Biochemist: The target is BioD from Bacteroidota, the ATP-dependent dethiobiotin synthetase of biotin synthesis.

Its sequence: MEKIFVTGIGTGIGKTFVSAIIAKALNADYWKPIQAGFEDGTDSEWVSRWLKESGSVIHPEVYRLTKPASPHIAAREEGITIDIQHIRQRIPNINRTLLIEGAGGLLVPLNNTTFVADLIKALDAKVILVSRNYLGSINHSLLTARVCRELQIPVIGWVFNDQYLDYEDEIVQWSNFPRIASIPYSDNVNGTFINSQAAAISKQLKELL

The starting minibinder, 76 residues long: MIDVDELLKPDPDVPGVLVNALYLEKDGEYYVVYTYYSPLKKAYILVILNNGESVEVEFDKYDAAKVREIIEEVIR

A model of the two together, with the target as the first chain:
């Protein structure tokens, strides 16, 4: 079973949307093991809607936490300690590629001693890094890349979300991780757009696996 | 007896910690069956999900035989 973990340079950068595109492109199942906050629905619910007519299974989260906060804070307020071994033991037993969506970036704490990066290693997953254009995003992209290299996390490459095209070449060059795709900005994100982008990126994505 | 038609609803937003999940196929239908422990409700919540709709059953303590019984009643 191939395990691909989608993480990124921060929160609010479109990881869920990019995860749906990648899952469609790979005909993969989807799993978000840690959900913090779901007033507007879970990320799994959004992916389920976008991939409704595919054969992809949307697997249940291991931790569904109500507070929209850093996972360790949300868990603590509910009397829960996030345990990455508990997550590892609940990896879906499937024959398909599993696309795993993370929570925030690599150094997001899960408990007093572990980060998202530790979860990625415990799951024995390869990483796709999501970047998005904003003031400071080049720095955050390069910091993320340096953490991946220091921790020896296997990186497939970058997915750039929205209209970040002017700086993509520099991030690729400075990080020495390849570009998988650049997803154009859209005001109307729906299943049709997901399918179109999945088709557009499929060849390059599969060449880099 | 559980009336499955009255319990069908979208996949619920059950908070908590996943206790167990199992994947079942019957008569060409695919089911995802999972149990959460909800600290907020102080209860175990069994969810049987098929095609974007679900059955939700709450119970006080985890019991594999009881879970099996509920599954058999829902997916009979």

Where does the binder sit?

Structural biologist: Along the target's loop and strand from V57 to T66, and on nearby residues including E45, I80, H86 and R90. All the structures and binding effects here come from computation rather than measurement.

Biochemist: The starting design is our baseline. What does the replacement Y23K do?

Structural biologist: Y23, on the binder's first strand, lies against the target's H59 and hydrogen-bonds to it. Lysine brings a large predicted loss. The variant has no reliable pose, but a flexible, charged chain is probably a poor substitute for a ring against histidine.

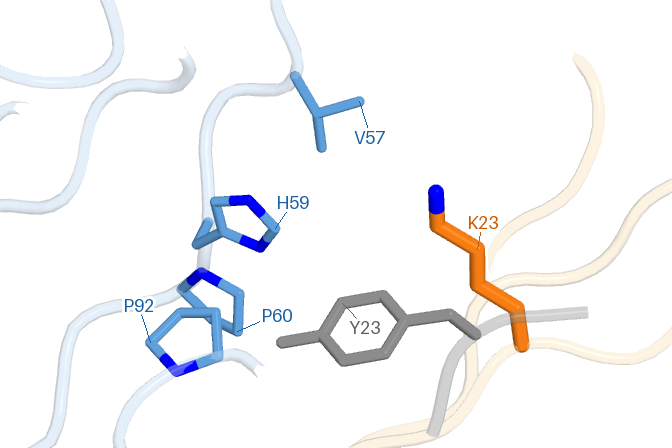
Y23K near the target's V57, H59 and P60, with the old side chain gray, the new one orange and target residues blue. These views use one predicted model apiece and draw its polar contacts as dashes; the text counts only contacts that most of the models share.

Biochemist: And V17A?

Structural biologist: This loop valine touches the target's Y63 and I80. Alanine is predicted to boost binding greatly and joins the baseline. The binder shifts: A17 meets the target's Y63 and H86, V14 reaches H86, and Y23 adds V57 and P60. Some contacts go, including backbone hydrogen bonds to the target's R64 and H86. The smaller side chain may let the binder settle more comfortably.

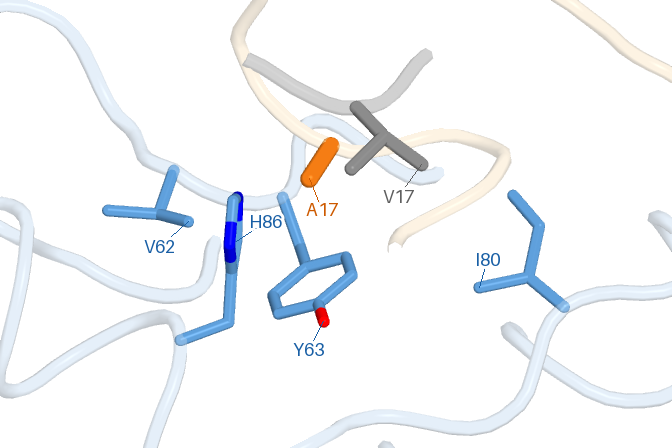
V17A with the target's V62, Y63, I80 and H86.

Biochemist: What about E56D on that baseline?

Structural biologist: E56, on the fourth strand, rests against the target's R64 and forms a salt bridge with it. Aspartate underperforms badly in silico. The salt bridge survives, but the packing goes, as do A17's contact with the target's H86 and L49's with E45. Glutamate's length seems to matter beyond its charge.

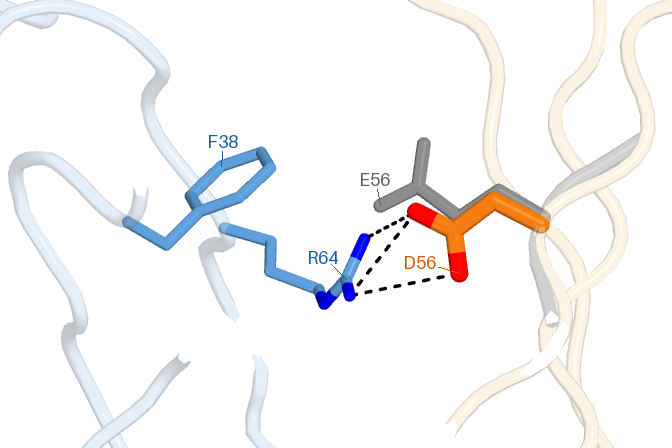
E56D beside the target's F38 and R64.

Biochemist: How does N51V fare?

Structural biologist: N51 sits in a loop against the target's K52. Predicted binding is sharply reduced. Valine still touches K52, but the binder's L49 loses the target's S48 and I58, and A17 loses H86. Asparagine adopts turn geometries that valine resists, so the loop may be strained.

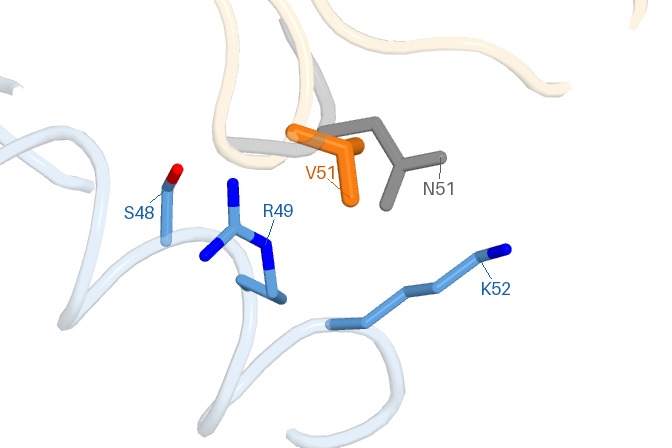
N51V with the target's S48, R49 and K52.

Biochemist: What happens with S54L?

Structural biologist: This fourth-strand serine touches and hydrogen-bonds to the target's E45. The leucine variant is expected to be a much weaker binder. Its placement is uncertain, but it presumably puts a bulky hydrocarbon where the carboxylate had a hydroxyl partner.

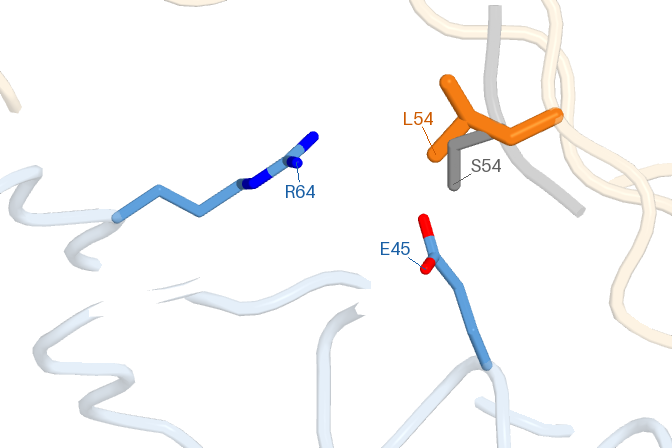
S54L near the target's E45 and R64.

Biochemist: And the round with L18T?

Structural biologist: The binder's loop residue L18 nestles against the target's P60 and V62, while its backbone hydrogen-bonds to R90 and to the backbone of V62. Threonine gives a large predicted loss, and no dependable arrangement emerges. Being shorter and more polar, it probably cannot cover that nonpolar patch.

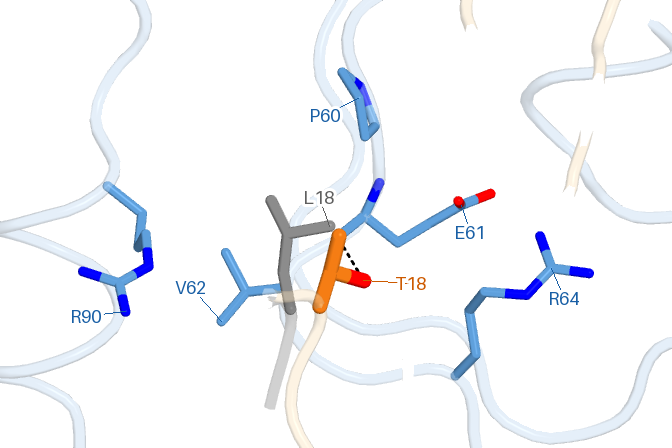
L18T among the target's P60, E61, V62 and R90.

Biochemist: What does G52D do?

Structural biologist: This loop glycine makes backbone hydrogen bonds to the target's S48 and R49. Aspartate is predicted to diminish binding severely, leaving the complex poorly defined. A side chain may crowd this close approach or distort the turn, and the target's nearby E45 could repel the charge.

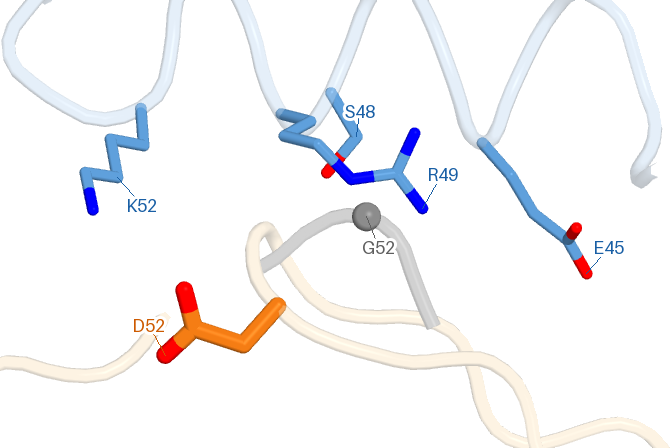
G52D, overlaid on the earlier design's pose, with the target's E45, S48, R49 and K52.

Biochemist: How about Y34W?

Structural biologist: Y34, on the second strand, contacts the target's P60 and hydrogen-bonds to E61. Tryptophan outperforms it in silico and is carried forward. W34 gives up that bond but touches both P60 and R64. Elsewhere, the binder's backbone bond to the target's R90 passes from L18 to V19, L18 bonds to H86, and A17 and L49 lose some packing. The broader ring likely offers a surface worth more than the hydroxyl.

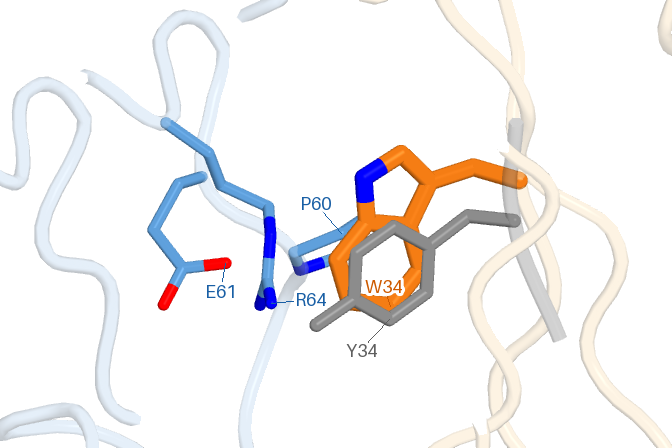
Y34W beside the target's P60, E61 and R64.

Biochemist: With W34 in place, what about A17I?

Structural biologist: A17 now touches just the target's Y63. With isoleucine, predicted binding is greatly reduced, and the binder cannot be placed with confidence. Since alanine also outperforms valine in silico, this loop position seems to have little room for branched side chains.

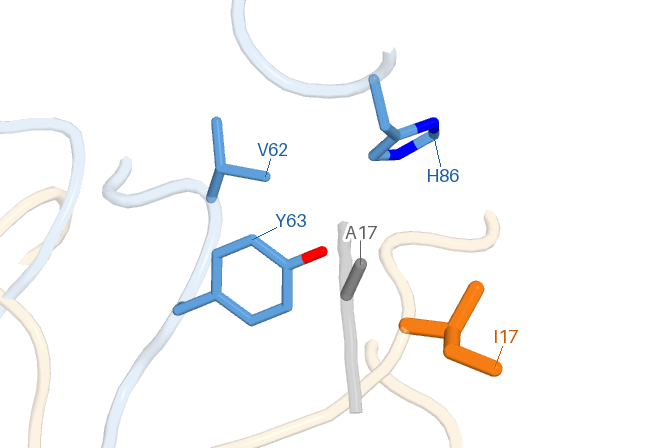
A17I, overlaid on the earlier design's pose, with the target's V62, Y63 and H86.

Biochemist: And P39S?

Structural biologist: P39 is a loop residue leaning on the target's I80. Serine underperforms by a wide margin in silico, with no trustworthy pose. Proline probably supplies both a nonpolar contact and a stiff loop, and serine offers neither.

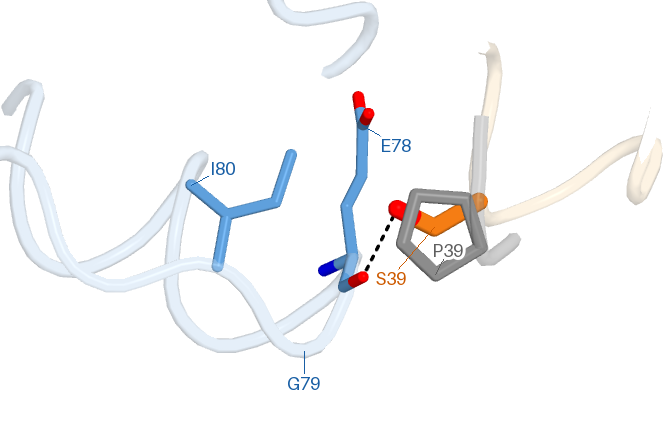
P39S near the target's E78, G79 and I80.

Biochemist: What comes of V19S?

Structural biologist: V19, on the first strand, hydrogen-bonds through its backbone to the target's R90. Serine yields a predicted gain and enters the baseline. S19 only grazes R90, but the binder's D11 now forms a salt bridge with that arginine, and L18's backbone bonds to it. A17 regains the target's H86, while A21 loses P60. The benefit looks indirect, perhaps because a small polar residue lets its neighbours reach R90.

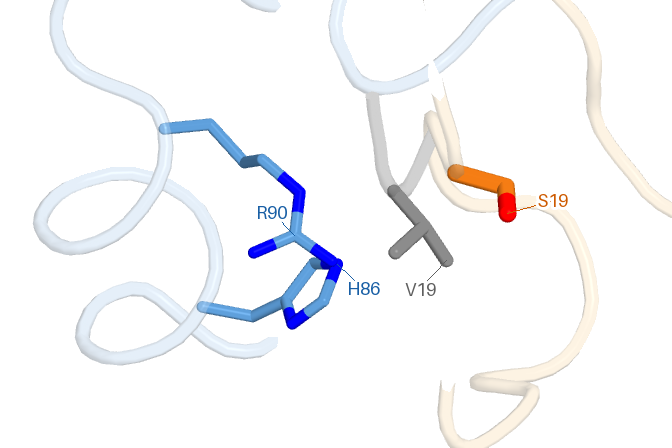
V19S with the target's H86 and R90.

Biochemist: How does L49A compare with that?

Structural biologist: L49, on the third strand, fits against the target's E45 and I58. The alanine variant is expected to be a far weaker binder. Its contacts cannot be read reliably, but a methyl group likely leaves a gap where leucine sits.

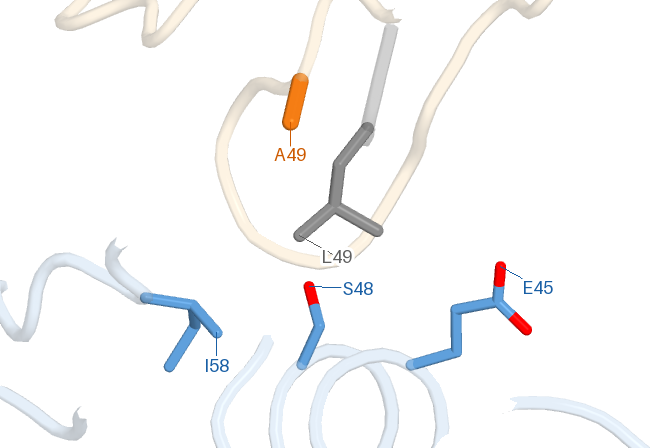
L49A beside the target's E45, S48 and I58.

Biochemist: What about L40Y?

Structural biologist: This loop leucine touches the target's E78. Tyrosine is predicted to diminish binding greatly, and no clear pose results. The long, rigid ring may not fit, though the contacts alone don't explain so large an effect.

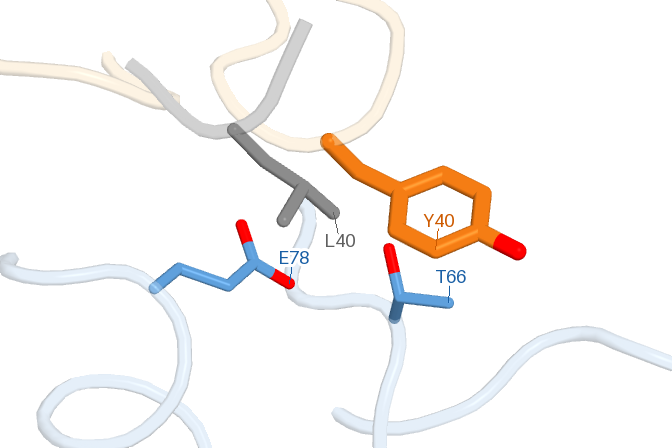
L40Y near the target's T66 and E78.

Biochemist: And P15L?

Structural biologist: P15, in a loop, only brushes the target's Y63 and I80. Leucine produces a large predicted loss and an uncertain placement. Such light contact doesn't account for that, so proline may instead be shaping the loop that carries A17 and L18.

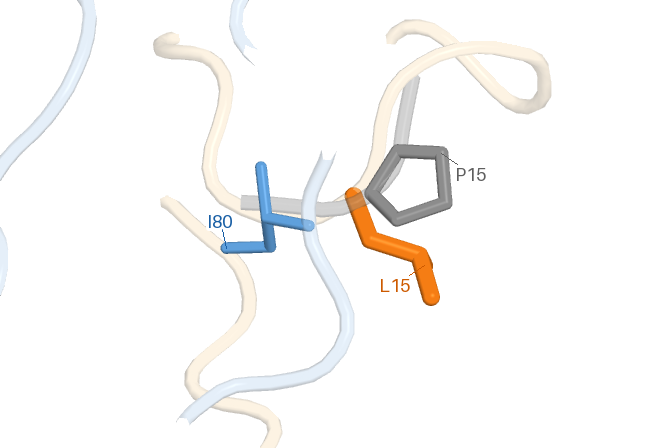
P15L with the target's I80.

Biochemist: What does the round with L18K show?

Structural biologist: L18 now lies against the target's P60, V62 and R90, with backbone bonds to V62, H86 and R90. Lysine heavily underperforms in silico, without a convincing pose. It would bring positive charge onto a nonpolar patch beside an arginine. Together with threonine, it suggests that this position needs hydrophobic bulk.

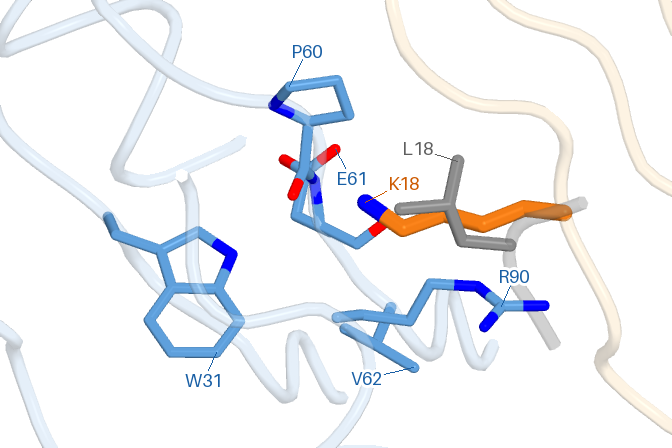
L18K, overlaid on the earlier design's pose, with the target's W31, P60, V62 and R90.

Biochemist: How does V32Y do?

Structural biologist: V32, on the second strand, contacts the target's P60. Predicted binding is much reduced, and the geometry is unresolved. The binder's L18, Y23 and W34 already surround that proline, so another ring probably overcrowds it.

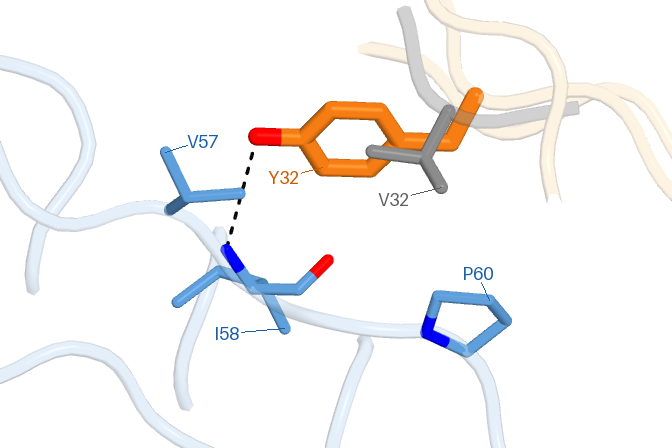
V32Y beside the target's V57, I58 and P60.

Biochemist: Which design ranks highest overall?

Structural biologist: The one carrying V17A, Y34W and V19S. Its interface is confidently modelled, and it is expected to be a much stronger binder than the start, though whether it really binds is unknown.

Its sequence: MIDVDELLKPDPDVPGALSNALYLEKDGEYYVVWTYYSPLKKAYILVILNNGESVEVEFDKYDAAKVREIIEEVIR

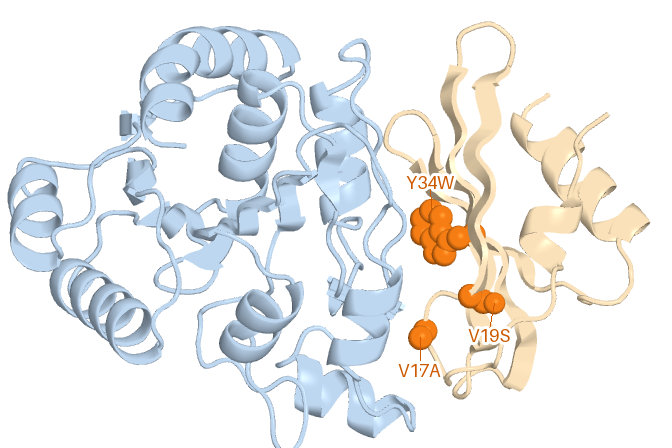
The whole final complex, with the target pale blue, the binder pale orange and the side chains from V17A, V19S and Y34W as orange spheres.

Biochemist: So what does this target want from a binder?

Structural biologist: The predictions favor a closely fitted nonpolar cluster around the target's P60. The binder supplies leucine at 18, which also pairs its backbone with the target's V62, tyrosine at 23 against H59, a compact valine at 32, and tryptophan at 34 extending to R64.

Around that cluster, they favor glutamate at binder position 56 for the target's R64, serine at 54 for E45, and leucines at 49 and 40 for I58 and E78. Small residues are preferred at 17 and 19, where alanine and serine appear to let the binder engage the target's H86 and R90.

They disfavor branching at binder position 17, polarity or charge at 18, lysine at 23, extra bulk at 32, 40 or 54, and shorter side chains at 49 or 56. They also favor keeping P15, P39, N51 and G52, which probably hold the binder's loops in shape, even where they touch the target only lightly.